# Side-chain replacements in an antibody Fv against a GRAM domain-containing protein

Target, a GRAM domain-containing protein from Eubacteriales (possibly a single domain of it): MKDAFIASLFHEGVLGGAIYLQSDKVLYRTNKSQLERKYRNLEMPYYRIKRVETGWAFCFPTVTLVMKGGPSYKFIIFNRRRFLTRFQTLKHPPY

Starting Fv: VH: EVQLQQSGPELVKPGASVKVSCKASGYTITKYPMYWVKQSHGKSLEWIGYIFAALDITSYNQKFKGKATLTVDKSSSTAFMHLNSLTSEDSAVYYCARNYSKDKPGFAYWGQGTSVTVSS VL: DIVLTQSPASLAVSLGQRATISCKASQSLPDGDGGVFNWYQQKPGQPPKLLIYAASKRASAIPARFSGSGSGTDFTLNIHPVQEEDAATYYCQQMSSIPITFGGGTKLEIK

Predicted starting complex, target first:
Amino acid sequence: MKDAFIASLFHEGVLGGAIYLQSDKVLYRTNKSQLERKYRNLEMPYYRIKRVETGWAFCFPTVTLVMKGGPSYKFIIFNRRRFLTRFQTLKHPPY
Amino acid sequence: EVQLQQSGPELVKPGASVKVSCKASGYTITKYPMYWVKQSHGKSLEWIGYIFAALDITSYNQKFKGKATLTVDKSSSTAFMHLNSLTSEDSAVYYCARNYSKDKPGFAYWGQGTSVTVSS
Amino acid sequence: DIVLTQSPASLAVSLGQRATISCKASQSLPDGDGGVFNWYQQKPGQPPKLLIYAASKRASAIPARFSGSGSGTDFTLNIHPVQEEDAATYYCQQMSSIPITFGGGTKLEIK
Repeated sequence: MKDAFIASLFHEGVLGGAIYLQSDKVLYRTNKSQLERKYRNLEMPYYRIKRVETGWAFCFPTVTLVMKGGPSYKFIIFNRRRFLTRFQTLKHPPY
Repeated sequence: EVQLQQSGPELVKPGASVKVSCKASGYTITKYPMYWVKQSHGKSLEWIGYIFAALDITSYNQKFKGKATLTVDKSSSTAFMHLNSLTSEDSAVYYCARNYSKDKPGFAYWGQGTSVTVSS
Repeated sequence: DIVLTQSPASLAVSLGQRATISCKASQSLPDGDGGVFNWYQQKPGQPPKLLIYAASKRASAIPARFSGSGSGTDFTLNIHPVQEEDAATYYCQQMSSIPITFGGGTKLEIK
């Protein structure tokens, strides 16, 4: 899907899941039942994202969503370039 | 302290298989990828692949697809590399290795190496 | 595949002098600031030992006489002043692109 990405969250380890870029927010979902409910369906509205940082963890590309006034969320996203392109478009629509 | 302890040397005949083990201590084996590296006598290092059990992913160098199979046994904290259909070109020292940390990707921890010798 | 070409293949350096080892990548590393580029030292009968990660950062307990630099396609390991225990083979490595690749090695001899 155009706006769905395989993504793994850094939260007490590395947790496999997916990111969905929606019109108003970034949504991370995982089926790992050992996590708190918040992290199984993590919502990050664009207006609350201060900036995006890139990096590497192990040998994998990462994206960190730096939040306004809260914890930052770091993800492994293998298709990082496509993710950043779509994220920029959805956060800053041309109109 | 992180340690990687590999199984002992193997002397095998062509066409046989070998399973090299790498026992991890000082950390939870599933939380880091385990990398495997081949070094033929007097030659450079070749990356074989990695296995990252927390994400249920395995990645292989195309050169070693079909030759090597990587697994992890969480209960024994041991990674394994299975080599099949051995030839003299598979004779080498094989290493398991781990990253320094998630944010420092270089291979800071290495097993002592397992010598595999394939002879007729 | 990103091919790493080391030069020279071997060098002999007098005690106390500078050893300079070059590693050139066949293409610029992805996200191009040297973030997943490493240097290793290997002595006979031993596994490789991590010296430098992220192109320029020393691993734990590595003496300051080892320094790394470079970005893009051109990377350098410097050893100054060279000491007797530095006789070894040195390998560069990139981990930014699959397959992970190593250089062919540079053998350093003292005297």

The site centered on target W56, F58, C59 and F60, which span a short loop and its flanking strands. At the start, the heavy chain (HC) surrounded F58 and F60 and reached S8, F10 and V14, the light chain (LC) covered W56, and both met C59.

Binder residues carry HC or LC, unprefixed residues are the target's, and numbering is sequential along each chain. All structures and outcomes here were computed, and none was measured at the bench. Each step was compared with the parent, the best design up to then.

## Step 1: HC K102M

HC K102M, in CDR-H3, sent computed binding sharply down. The lysine had rested against F10 and F58, with a backbone-to-backbone hydrogen bond to F58. Methionine is similarly long but lacks the charged tip. The variant could not be placed reliably, which left the cause uncertain.

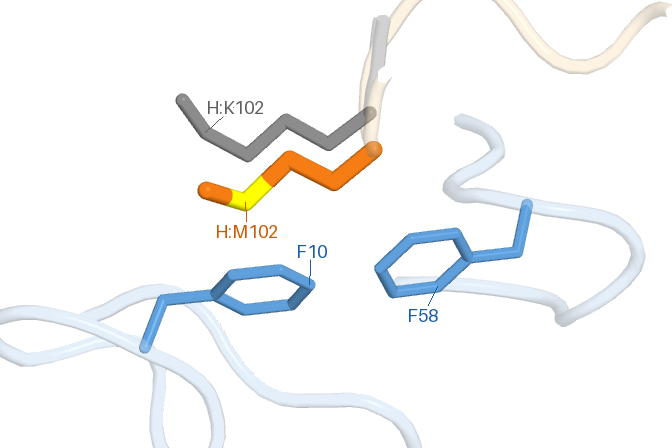
HC K102M beside target F10 and F58, with the old side chain gray, the new one orange and target residues blue. Each close-up shows one of several predicted models, with close polar atoms joined by dashes; the text goes by what most predictions agree on, which may be fewer bonds.

## Step 2: HC K102Y

HC K102Y came out ahead in the prediction and became the parent. Tyrosine kept the F10 and F58 contacts and the backbone hydrogen bond, and its ring may have suited those aromatic neighbors. Elsewhere, HC I57 met F60 and LC I100 met C59, while HC D103 lost its salt bridge to K74.

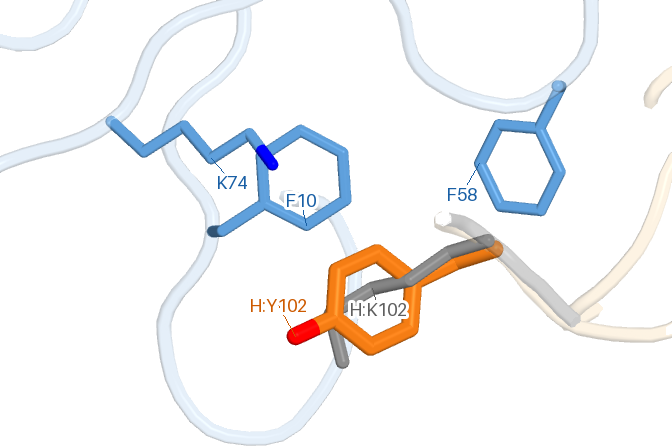
HC K102Y with target F10, F58 and K74.

## Step 3: LC V36P

Predicted affinity was higher with LC V36P, in CDR-L1, and the replacement was carried forward. Valine and proline both lay against W56, so the contacts did not explain the gain. Proline's restricted backbone may have steadied the loop beside the indole ring.

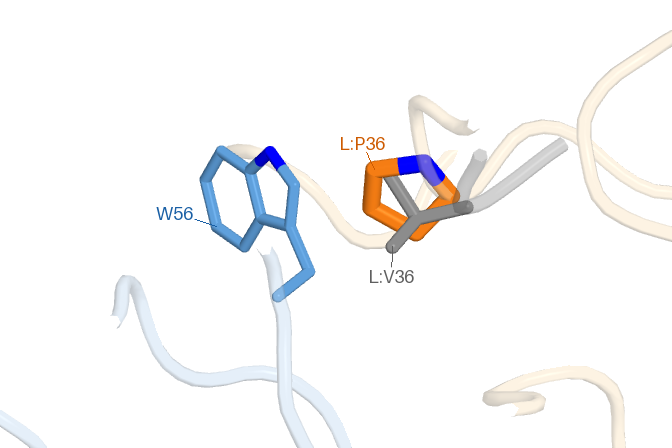
LC V36P next to target W56.

## Step 4: LC P36N

LC P36N lowered computed binding, so proline stayed. Asparagine still touched W56, but a polar amide on a freer backbone was probably a poorer partner for that broad ring.

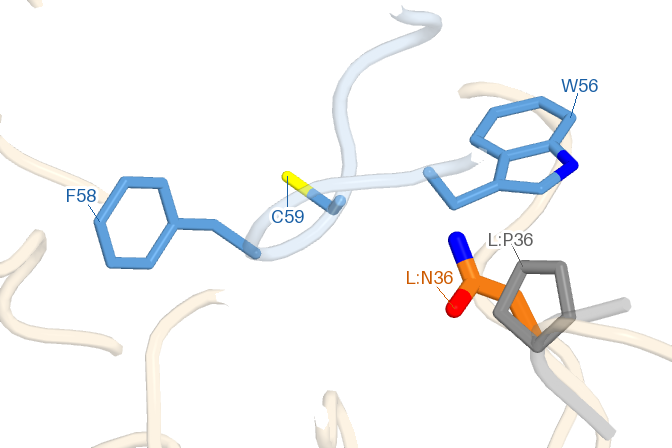
LC P36N with target W56, F58 and C59.

## Step 5: HC I57L

HC I57L, in CDR-H2, left predicted affinity essentially unchanged and was not adopted. Both isomers contacted F60 and F78, suggesting that this nonpolar patch accepted either branching pattern.

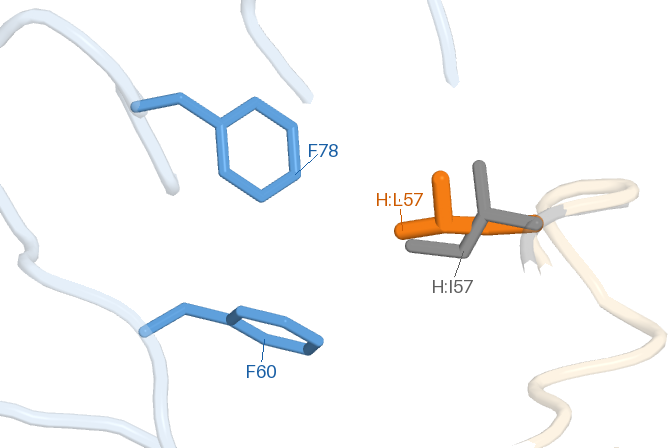
HC I57L near target F60 and F78.

## Step 6: HC Y50W

With HC Y50W, also in CDR-H2, the design fell behind the parent in the prediction. Tryptophan met C59 and F60 as tyrosine had, but HC I57 lost touch with F60. The larger ring may have fitted awkwardly among this parent's side chains.

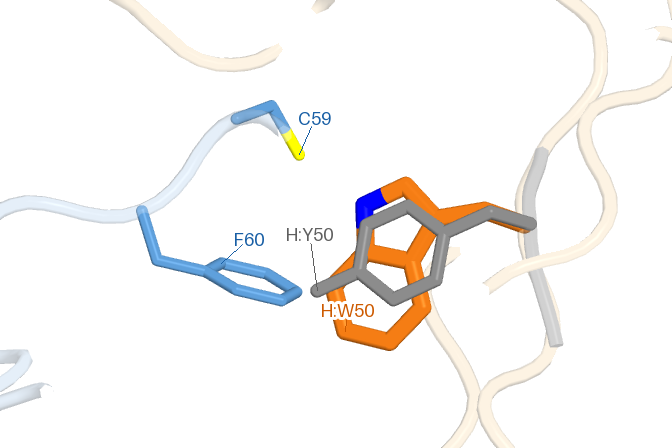
HC Y50W beside target C59 and F60.

## Step 7: LC I100F

Computed binding went down with LC I100F, in CDR-L3, and the parent stood. Phenylalanine pressed against C59, which isoleucine had only grazed, and HC N99 gained a hydrogen bond to the F58 backbone. However, HC P33 parted from F60, HC P105 from F58 and LC P30 from W56. Closer local packing apparently came at the expense of the wider fit.

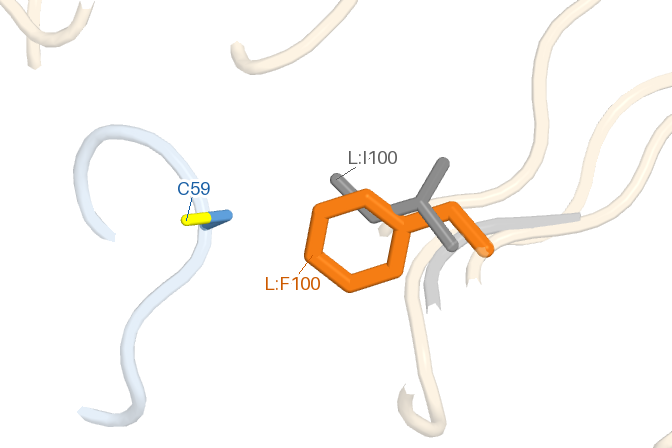
LC I100F next to target C59.

## Step 8: LC G34F

LC G34F, in CDR-L1, came out about level in the prediction and was set aside. Glycine had brushed W56, whereas phenylalanine found no lasting partner on the target, and HC I57 slipped off F60. The added ring seemed to contribute nothing to the interface.

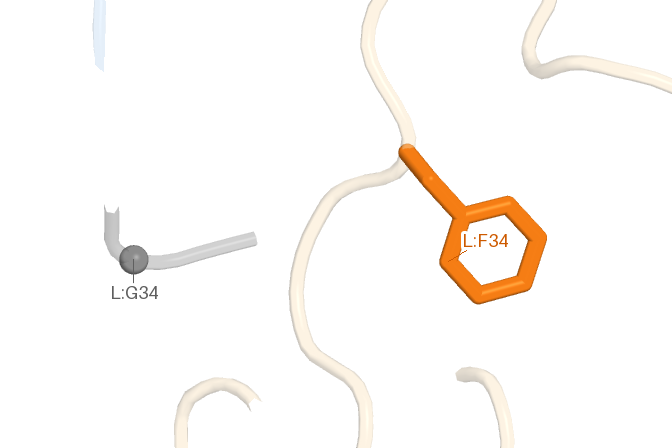
LC G34F, with the old binder laid onto the new pose and no target residue close enough to draw.

## Step 9: HC P33L + HC A54I + HC D103I + LC P30V

Predicted affinity was far lower for this combination. In the parent, HC P33 in CDR-H1 had contacted F58 and F60, and LC P30 in CDR-L1 had leaned on W56. HC D103 in CDR-H3 had only skimmed W56, and HC A54 in CDR-H2 had no consistent contact. The variant gave no dependable pose. Removing the prolines may have loosened their loops, but no single replacement could be blamed.

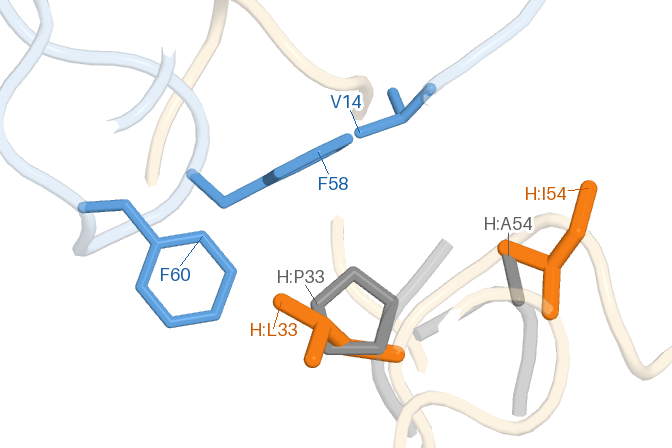
HC P33L + HC A54I with target V14, F58 and F60.

## Step 10: HC F52V

HC F52V, in CDR-H2, brought a large drop in computed binding. Phenylalanine had packed against both F58 and F60, and with valine the arrangement of the complex was uncertain. A short, branched side chain probably could not span those target rings.

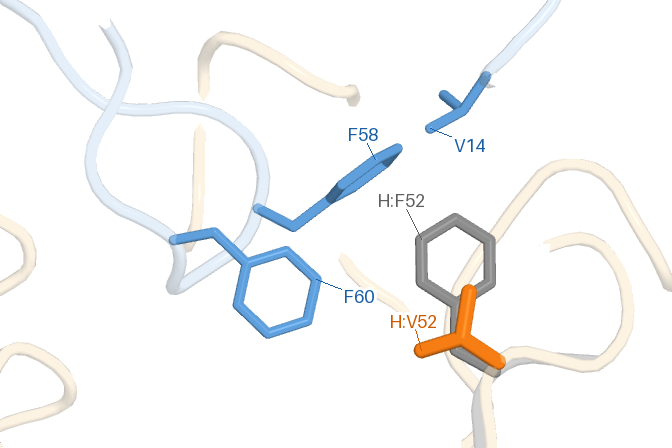
HC F52V near target V14, F58 and F60.

## Step 11: HC N99L

The prediction put HC N99L, in CDR-H3, far behind. Asparagine had sat against F58, and the leucine variant had no credible placement. Although leucine is similar in size and more hydrophobic, it lacks the flat, hydrogen-bonding amide, which may have helped shape the loop.

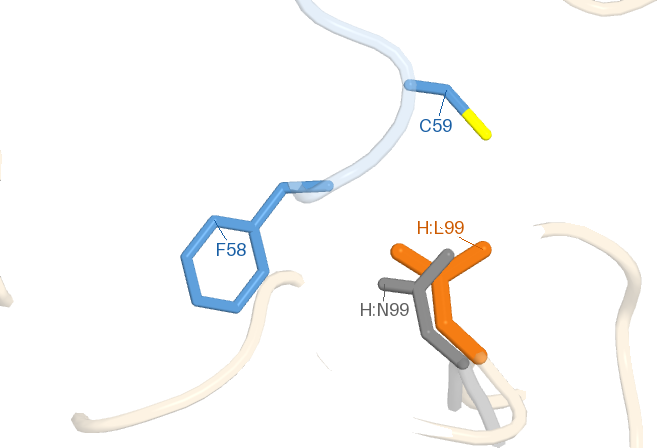
HC N99L beside target F58 and C59.

## Step 12: HC Y50W + HC I57L + LC M95Y + LC I100F

Computed binding went up with these replacements, and all passed into the new parent. In CDR-H2, HC W50 held F60 and traded C59 for F78, while HC L57 held F78 and traded F60 for I6. In CDR-L3, LC Y95 added W56 to methionine's C59 contact, and LC F100 turned a glancing touch on C59 into packing. HC F107 also reached C59, and HC Y35 hydrogen-bonded to its backbone, while LC P30 and LC S96 left W56.

Alone, HC Y50W and LC I100F had lowered predicted affinity and HC I57L had been neutral. Together, the replacements may have shared out the surface better, with CDR-L3 enclosing C59 and CDR-H2 extending toward I6. LC M95Y was never tried alone, so its share remained unknown.

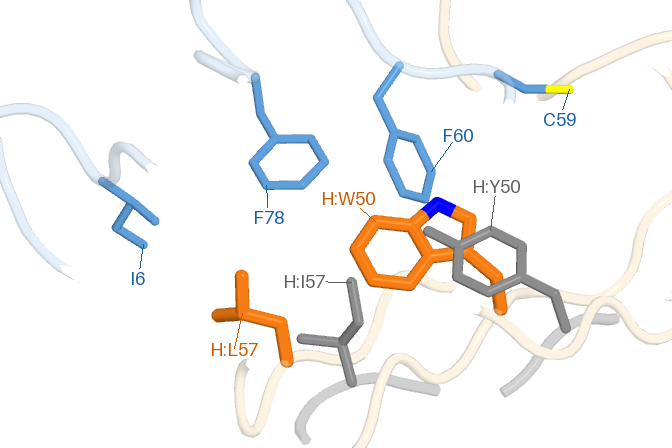
HC Y50W + HC I57L with target I6, C59, F60 and F78.

## Step 13: HC L55E

HC L55E, in CDR-H2, left predicted affinity much lower. Leucine had nestled against S8 and V14, while glutamate made only faint contact with S8, V14, L15 and G16. These strand residues offer no positive charge, so a carboxylate probably gained little in return for shedding water.

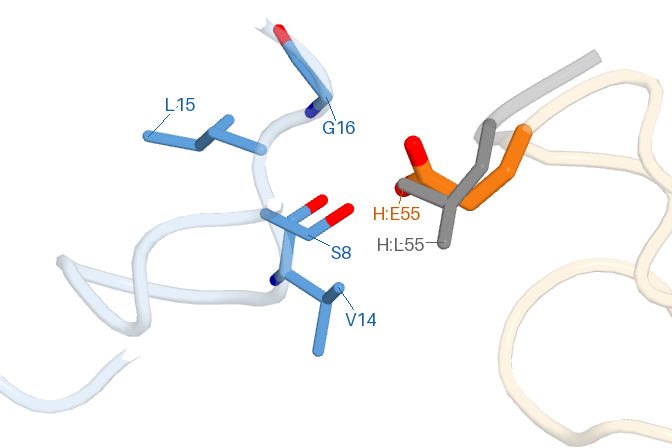
HC L55E near target S8, V14, L15 and G16.

## Step 14: HC Y102E

Computed binding held roughly steady with HC Y102E, and the parent kept tyrosine. Glutamate preserved the packing with F10 and F58 and the backbone hydrogen bond to F58, and it added a salt bridge to K74. That pairing may have offset the loss of the ring.

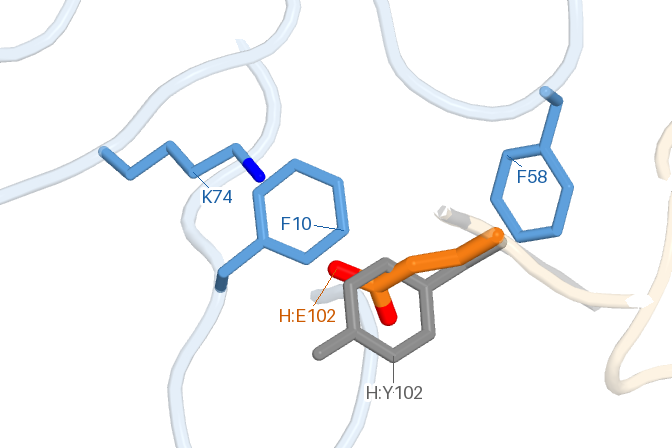
HC Y102E with target F10, F58 and K74.

## Step 15: HC Y102L

HC Y102L came out far behind in the prediction. Tyrosine had engaged F10 and F58, but no trustworthy complex emerged with leucine. Since methionine had fared similarly, while lysine, tyrosine and glutamate all supported the interface, the position seemed to need a polar end as well as packing surface.

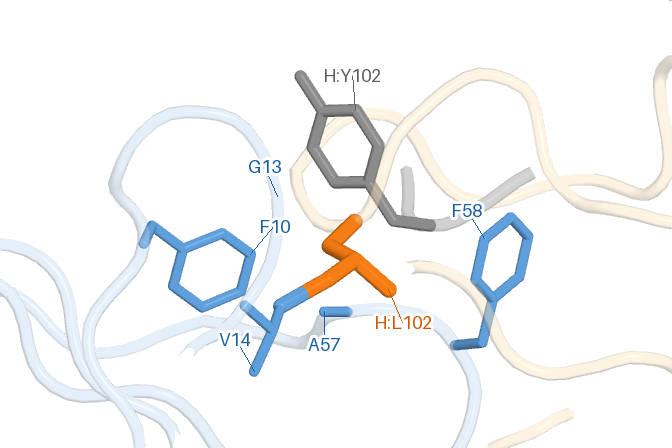
HC Y102L among target F10, G13, V14, A57 and F58.

## Step 16: HC Y32L + HC Y102G + HC P105Q + HC F107Y

Predicted affinity fell steeply with this set. HC Y32 in CDR-H1 had flanked F58 together with HC Y102 and HC P105 in CDR-H3, and HC F107 had touched C59. The variant's position on the target was unresolved. Disrupting the enclosure of F58 was a plausible cause, though the individual effects could not be separated.

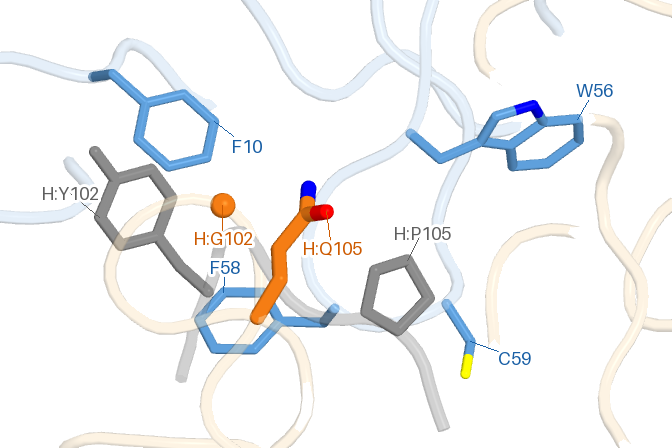
HC Y102G + HC P105Q, laid onto the earlier design's pose, with target F10, W56, F58 and C59.

## The final design

The best design came from step 12 and carried HC Y50W + HC I57L + HC K102Y + LC V36P + LC M95Y + LC I100F. It stood far ahead of the start in the prediction, with a confidently modelled interface.

Final Fv: VH: EVQLQQSGPELVKPGASVKVSCKASGYTITKYPMYWVKQSHGKSLEWIGWIFAALDLTSYNQKFKGKATLTVDKSSSTAFMHLNSLTSEDSAVYYCARNYSYDKPGFAYWGQGTSVTVSS VL: DIVLTQSPASLAVSLGQRATISCKASQSLPDGDGGPFNWYQQKPGQPPKLLIYAASKRASAIPARFSGSGSGTDFTLNIHPVQEEDAATYYCQQYSSIPFTFGGGTKLEIK

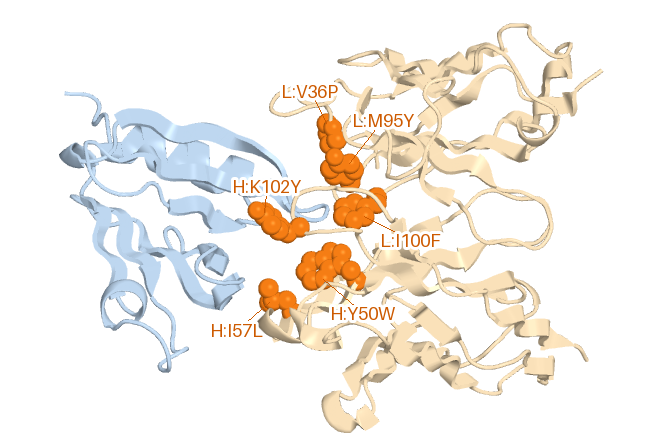
The whole final complex, with the target pale blue, the binder pale orange and side chains that differ from the start as orange spheres.

## What this target wanted from a binder

The predictions favored a close, ring-rich enclosure of the target loop. HC Y32, HC P33, HC F52, HC N99 and HC P105 surrounded F58, with phenylalanine preferred over valine at HC 52 and asparagine over leucine at HC 99. HC 102 bonded to the F58 backbone and did best with a side chain combining packing surface and a polar end, either tyrosine or glutamate.

On the strands and around F78, the favored side chains were nonpolar: HC L55 at S8 and V14, HC W50 at F60 and F78, and HC L57 at I6 and F78. Proline at LC 36 suited W56, while HC Y35, HC F107, LC Y95 and LC F100 gave C59 an aromatic lining. The larger rings at HC 50 and LC 100 were favored only within a joint change across both chains.

The predictions argued against negative charge at HC 55, purely aliphatic side chains at HC 102, asparagine at LC 36, and replacing several loop prolines or neighbors of F58 at once.